# Minibinder variants against a YkgJ family cysteine cluster protein

The target is a YkgJ family cysteine cluster protein from a Candidatus Bathyarchaeota archaeon.

Target sequence: MRCSNCGKCCENTEMELSSEDVERLMAVGYSTKEFVIVRGGVPRLRNVDGWCYFYSRADKKCRVYEKRPLGCRVYPVVYVEGEGFAIDELCPMGYTVSEKELKRKMQTLKKLLEKIDKEREMRLSEKQE

Starting binder: NSKEDFREFMRALKQFRKDYKQFIKENGKGLSKKEKWEVYREMYEEMKAKVKAFKDFVRFQIQ

Predicted structure:
């Protein structure tokens, strides 16, 4: 996919995070208090003034691009309940995603979904007992 | 209620798929891959604006 660097994926984004994503960003030097908000038992990217904590509006780039959450790495591939994987219509470059890239990103996103859902279940189980 | 919201979501999505497929069938000759994508994006946004709680049913979508 050819990215236009429009920054749209970083505006008002609450990208779901796996424990691996969180740990990777902590290893860079960030505190979870800075970049995580938990909603529905799932850690997600925190926003500041409508933008992802990691997005630099001045530089028009993600400050942690090379270590970004896996959901950000497989974007524009998303998951639609009851339908399956699709390309996000908000990405103007979505037509440039090849079939090979789509298949690869779908498999990656499927594993990510399973990991996040399993971690959510474990958290909810621990709180109940 | 959330079950009715999901059914509305599914109906809207199915109708969108039919409408887009029909539009391309009738008007898609001569459109580039990019132009077809722009039509898709526009029609999807129109459908999305009509569906209550749409983002609750899409994961890893921005905004």
């Amino acid at each position: 996919m050819r990215c236009s660097n429009c920054g749209k994926c970083c505006e008002n984004t609450e990208m779901e995070l796996s424990s691996e994503d969180v740990e990777r960003l902590m290893a860079v030097g960030y505190s979870t208090k800075e970049f995580v908000i938990v909603r529905g038992g799932v850690p997600r990217l925190r926003n500041v003034d409508g933008w992802c904590y990691f997005y630099s509006r001045a530089d028009k780039k993600c400050r942690v691009y090379e270590k970004r959450p896996l959901g950000c790495r497989v974007y524009p591939v998303v998951y639609v309940e009851g339908e399956g994987f699709a390309i996000d219509e908000l990405c103007p470059m979505g037509y440039t995603v090849s079939e090979k890239e789509l298949k690869r990103k779908m498999q990656t996103l499927k594993k990510l979904l399973e990991k996040i859902d399993k971690e959510r279940e474990m958290r909810l189980s621990e709180k109940q007992e | 209620n959330s079950k009715e919201d999901f059914r509305e979501f599914m109906r809207a999505l199915k109708q969108f798929r039919k409408d887009y497929k029909q539009f391309i069938k009738e008007n898609g000759k001569g459109l580039s891959k990019k132009e077809k994508w722009e039509v898709y994006r526009e029609m999807y946004e129109e459908m999305k604006a009509k569906v209550k709680a749409f983002k609750d049913f899409v994961r890893f979508q921005i905004q």

All structures and binding effects here are computed rather than measured, and may be mistaken.

## Step 1: L13→P + F60→W

Binder L13, in helix 1, rests against target E83. F60, in the binder's C-terminal loop, sits among target M15, E16, G71, V78, L109, L112, L113 and I116. The predicted outcome for binding is a steep decline, so the starting design remains the incumbent, the best variant so far.

The variant cannot be placed reliably on the target. Proline may disrupt the helix and tryptophan may crowd the pocket, but their effects cannot be separated.

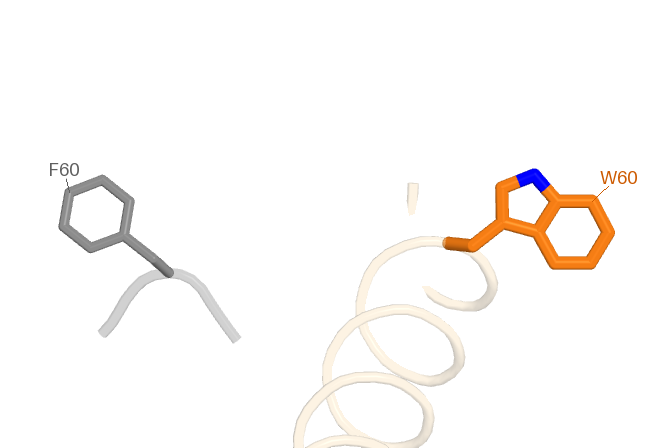
F60→W with the old binder overlaid on the new pose, old side chain gray and new orange; target residues, otherwise blue, are too distant to appear. Each close-up shows one of several predicted models, with close polar atoms joined by dashes; some don't hold up in repeat predictions, and the text doesn't count them.

## Step 2: M10→Q

M10, in binder helix 1, lies against target G82. Computationally, the binder carrying M10→Q binds comparably to the incumbent, and methionine stays.

Q10 only grazes G82, which suggests that close packing here contributes little.

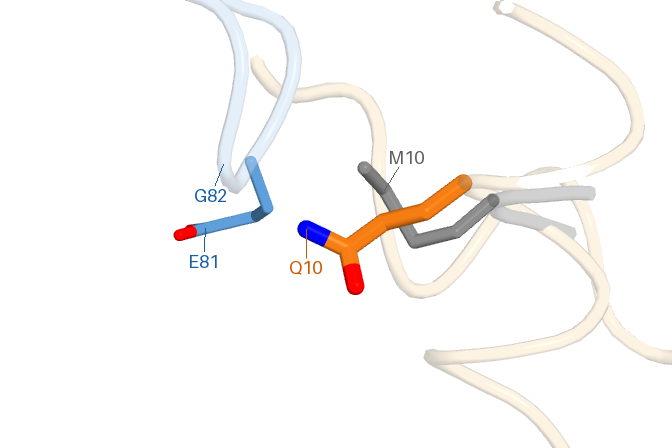
M10→Q beside target E81 and G82.

## Step 3: W37→Y

W37, in binder helix 2, contacts target I87, D88, E89, G94 and Y95 and hydrogen-bonds to the C91 backbone. Carrying W37→Y, the modelled complex appears less stable than the incumbent.

No dependable pose emerges. Tyrosine's smaller ring probably cannot reproduce the indole's combination of broad surface and well-placed hydrogen-bond donor.

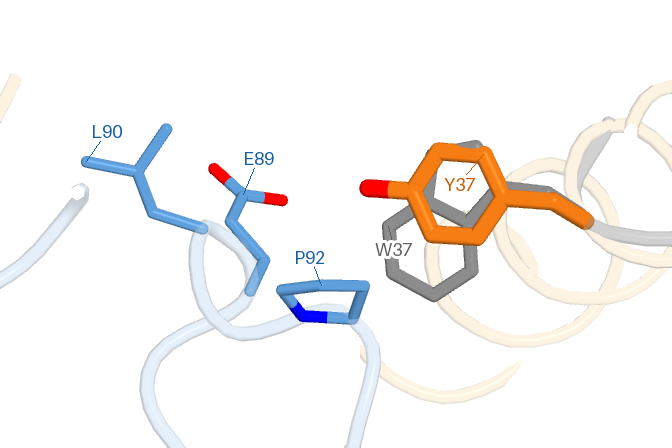
W37→Y near target E89, L90 and P92, with the old binder overlaid on the new pose.

## Step 4: R17→K + E45→Q

Binder R17, in helix 1, brushes target E83, while binder E45, in helix 2, presses against the similarly charged target E89. The variant is predicted to bind more strongly and becomes the incumbent, with both substitutions carried forward.

K17 remains at the fringe of E83. Q45 keeps the contact with E89 and adds a hydrogen bond, although binder F60 loses target V78. Relief of charge repulsion is a plausible reason, but neither substitution is tested alone.

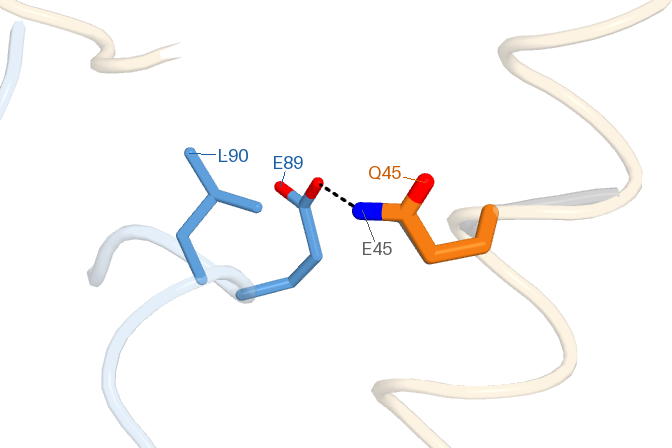
E45→Q beside target E89 and L90.

## Step 5: Q61→Y + I62→W

In the binder's loop, Q61 hydrogen-bonds to target D88 and E89, and I62 nestles among target K8, C9, T13, Y75 and L90. With both substitutions, the binder is expected to rank below the incumbent.

Y61 moves to target C9, T13, M15 and Y75, largely the former site of I62, while W62 merely skims target E11 through E14. Binder Y40 also loses target E89. The cost may come from the missing hydrogen bonds, the displacement of position 62, or both.

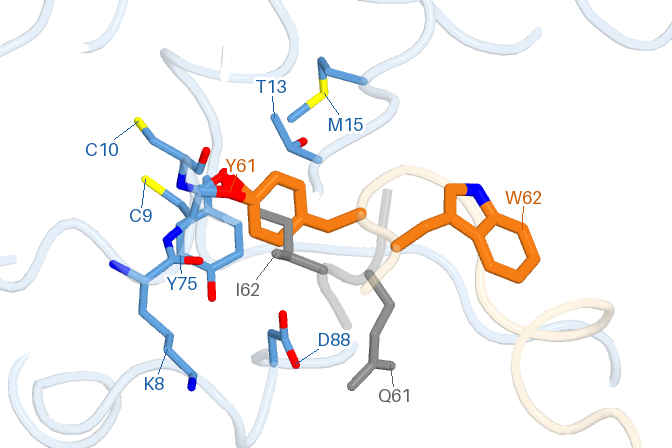
Q61→Y + I62→W among target K8, C9, C10, T13, M15, Y75 and D88.

## Step 6: V58→D + Q61→R

Binder loop residue V58 leans on target V78 and V80, while binder Q61 hydrogen-bonds to target D88 and E89. The computed outcome for binding is a large decline from the incumbent.

The variant's position is uncertain. Aspartate is probably a poor partner for nonpolar valines, and arginine may not fit where glutamine does, despite its complementary charge.

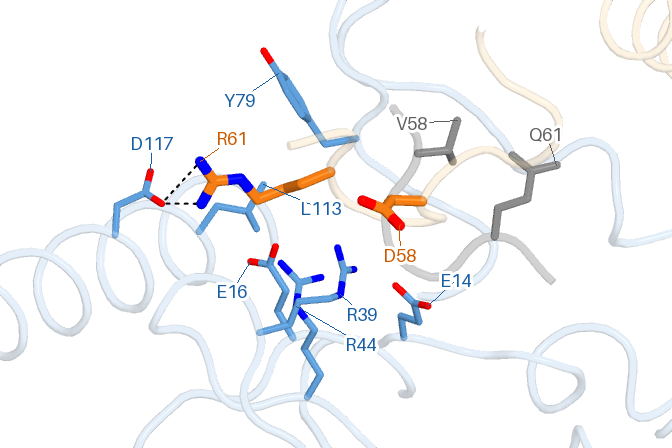
V58→D + Q61→R near target residues including E16, Y79, L113 and D117, with the old binder overlaid on the new pose.

## Step 7: W37→F + V58→Y

Binder W37 covers target residues between I87 and Y95, and binder V58 meets target V78 and V80. Computationally, the binder carrying both substitutions binds very unfavorably compared with the incumbent.

No trustworthy contacts can be read. Phenylalanine cannot donate the hydrogen bond to target C91, and tyrosine may be too bulky for the valine's place. Either could contribute.

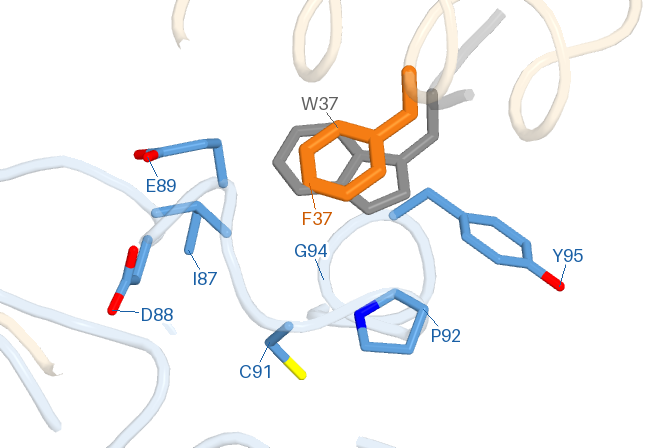
W37→F with target I87, D88, E89, C91, P92, G94 and Y95.

## Step 8: Q63→I

The binder's last residue, Q63, makes only glancing contact with target E11, N12 and L90. Carrying Q63→I, the predicted complex appears less stable than the incumbent.

I63 settles against N12, but binder I62 loses target L90 and binder Y40 loses target E89. The new contact seems to come at the expense of more useful ones.

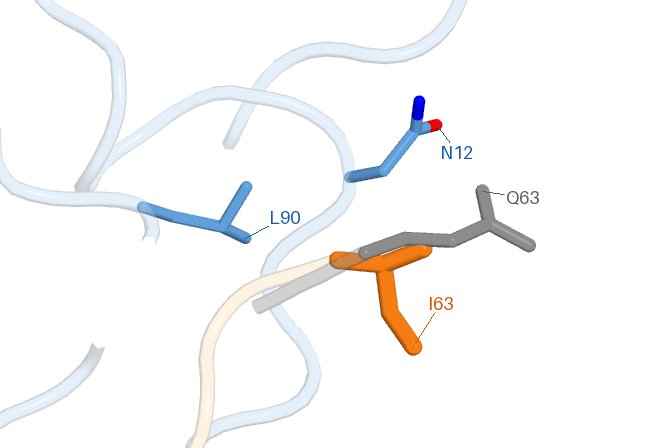
Q63→I with target N12 and L90.

## Step 9: I62→L

Binder I62 touches target K8, C9, T13, Y75 and L90. The I62→L variant is predicted to bind less strongly than the incumbent.

L62 keeps C9, T13 and Y75, and its backbone gains a hydrogen bond to target D88, but it loses K8 and L90. Because the side chains are isomers, shape probably matters here beyond hydrophobicity.

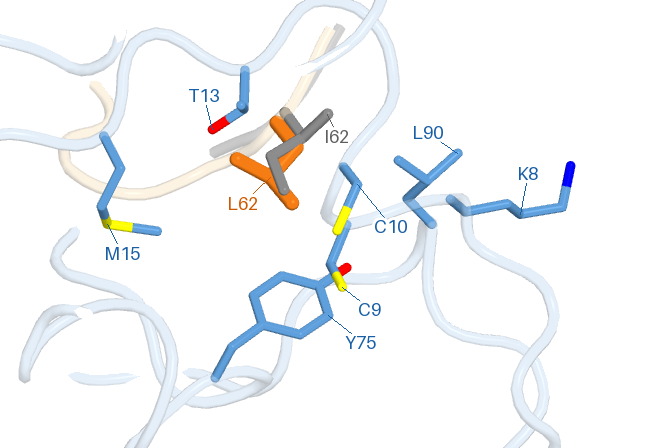
I62→L among target K8, C9, C10, T13, M15, Y75 and L90.

## Step 10: F57→R

F57, in the binder's loop, lies against target E81, and their backbones share a hydrogen bond. With F57→R, the binder is expected to rank far below the incumbent.

The variant has no reliable pose, even though arginine complements E81 in charge. The aromatic ring may help hold the loop in position for backbone pairing.

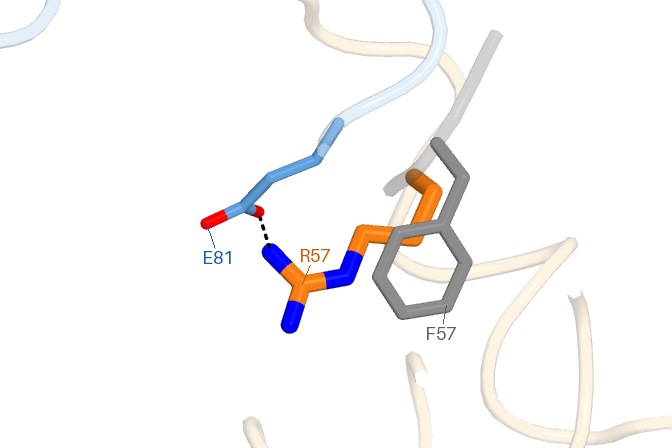
F57→R near target E81, with the old binder overlaid on the new pose.

## Step 11: K34→M

K34, in binder helix 2, rests on target Y95. The predicted outcome for binding is a decline from the incumbent.

M34 still rests on Y95, and binder F60 regains target V78, so the contacts do not explain the result.

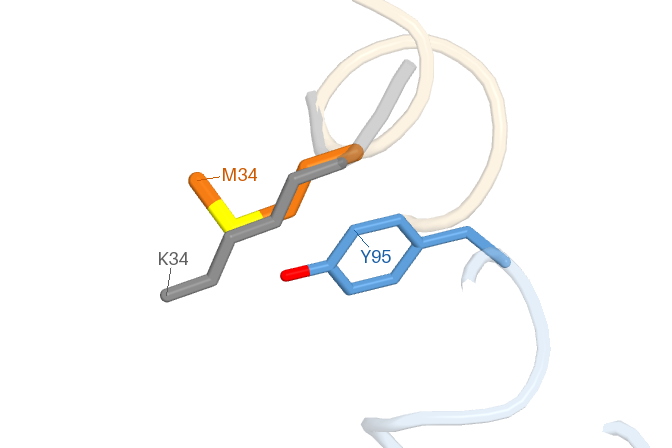
K34→M beside target Y95.

## Step 12: F60→S

In the incumbent, binder F60 sits against target M15, E16, L109 and L113. Computationally, the binder carrying F60→S binds much less favorably.

Its placement on the target is unresolved. A small polar serine probably leaves this mostly hydrophobic pocket unfilled.

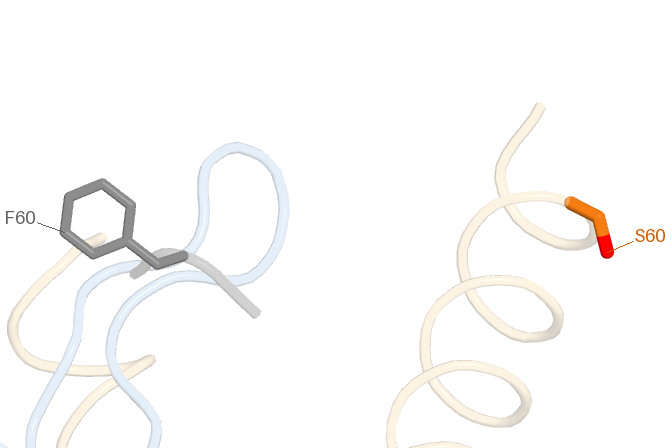
F60→S with the old binder overlaid on the new pose and no target residue near enough to show.

## Step 13: I62→P

Binder I62 occupies the site formed by target K8, C9, T13, Y75 and L90. Carrying I62→P, the modelled complex appears more stable, and this variant becomes the incumbent.

P62 keeps all those partners except K8, and binder Q63 gains a hydrogen bond from backbone to backbone with target N12. Proline restricts backbone rotation and may preset the loop in its bound shape. Unlike leucine, it also preserves the L90 contact.

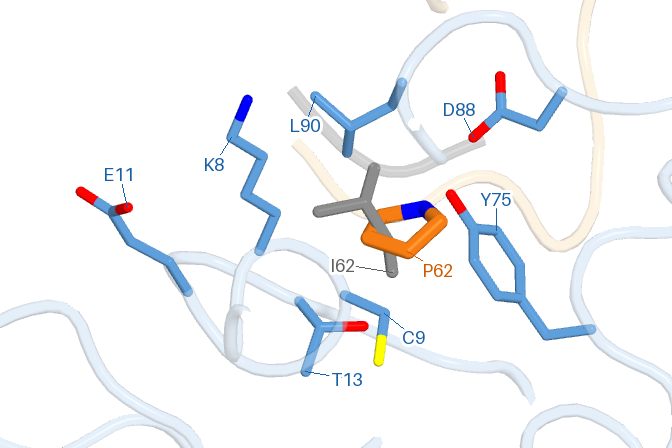
I62→P among target K8, C9, E11, T13, Y75, D88 and L90.

## Step 14: P62→T

Binder P62 contacts target C9, T13, Y75 and L90. The P62→T variant is predicted to bind less strongly, so proline stays.

T62 keeps the other partners but loses L90, as leucine does. That loss and a more flexible backbone are likely reasons.

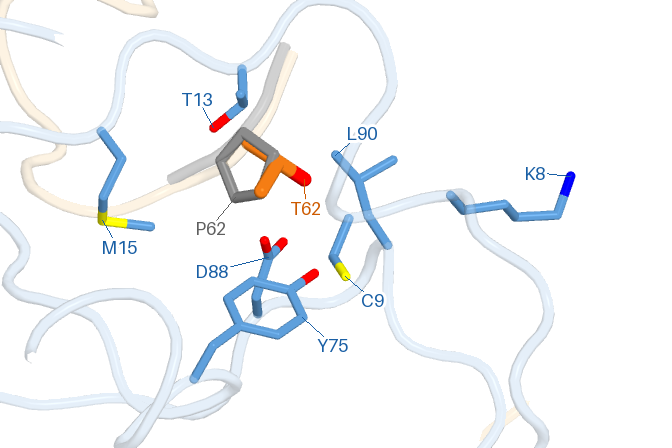
P62→T among target K8, C9, T13, M15, Y75, D88 and L90.

## Step 15: V58→L + F60→S

Binder V58 touches target V78 and V80, while binder F60 now meets target M15, E16, L109, L112, L113 and I116. With both substitutions, the binder is expected to rank far below the incumbent.

No credible pose results. F60→S alone causes a large predicted drop in step 12, so this pair says little about leucine at position 58.

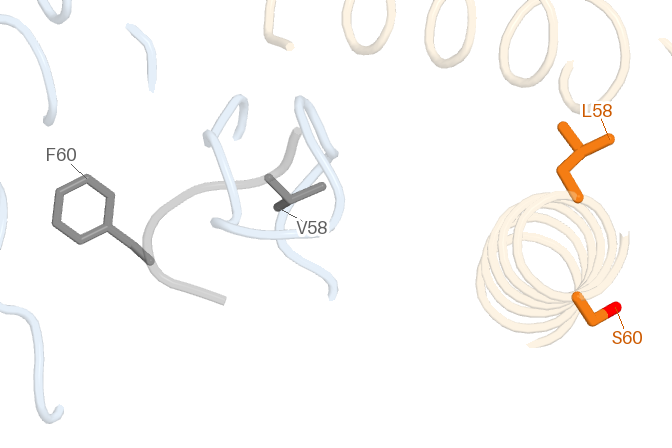
V58→L + F60→S with the old binder overlaid on the new pose and no target residue within drawing range.

## Step 16: Y40→K

Y40, in binder helix 2, lies against target E89. The predicted outcome for binding is a large improvement, and the variant becomes the incumbent.

K40 stays against E89, and binder R41, Y44 and Q45 now close on target L90. In exchange, R41 gives up hydrogen bonds to the E89 and L90 backbones, and binder W37 loses target D88. Better burial of L90 and a positive charge near E89 may explain the gain, although K40 shows no salt bridge.

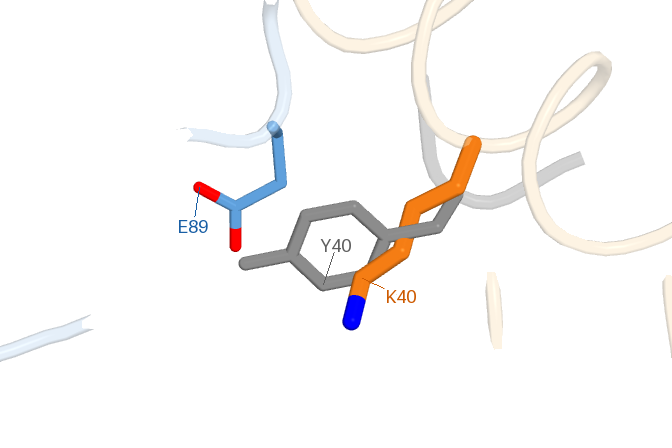
Y40→K beside target E89.

## Step 17: F60→S

With K40 in place, binder F60 still contacts target M15, E16, L109, L112, L113 and I116. Computationally, the binder carrying F60→S binds very unfavorably compared with the incumbent.

S60 reaches only target V78 and L109, and binder R41 loses target L90. Binder K40 gains a salt bridge to target E89, R41 again bonds to the E89 backbone, and binder W37 recovers target D88. These additions apparently cannot offset the vacated pocket.

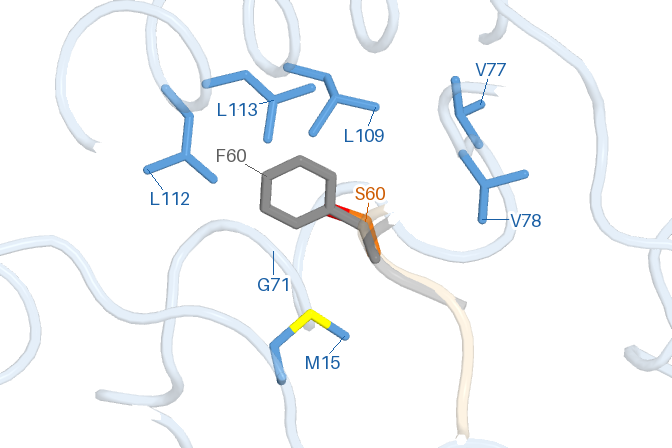
F60→S among target M15, G71, V77, V78, L109, L112 and L113.

## What this target wants from a binder

The best variant overall comes from step 16 and carries R17→K + Y40→K + E45→Q + I62→P. Its predicted binding is far better than that of the starting design, and its interface is modelled with confidence.

Final binder: NSKEDFREFMRALKQFKKDYKQFIKENGKGLSKKEKWEVKREMYQEMKAKVKAFKDFVRFQPQ

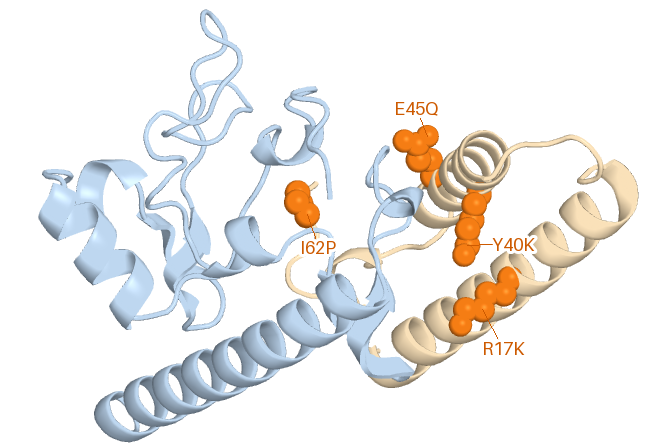
The whole final complex, with the target pale blue, the binder pale orange and side chains that differ from the start as orange spheres.

In the binder's loop, the predictions favor phenylalanine at 60 for the hydrophobic pocket, phenylalanine at 57 beside target E81, and proline at 62, which finally rests on target C9 and Y75. Binder V58 against target V78 and binder Q61 bonded to target D88 are retained, though neither is varied alone. Binder R59, never substituted, forms salt bridges with target E16 and D117 and pairs with the Y79 backbone.

In helix 2, they favor tryptophan at 37 and lysine at 34 and 40. The preferred surface around target E89 and L90 is positive or neutral, including binder Q45. That substitution arrives together with binder K17, which forms a salt bridge with target E83 in the final model, so the credit remains shared. Position 10 in helix 1 tolerates glutamine.

The predictions argue against shrinking binder W37 or F60, replacing F57 with arginine, putting leucine or threonine at 62, and placing bulky aromatics at 61 and 62 together. Added hydrophobicity is no general remedy either, since methionine at 34 and isoleucine at 63 both lower predicted binding.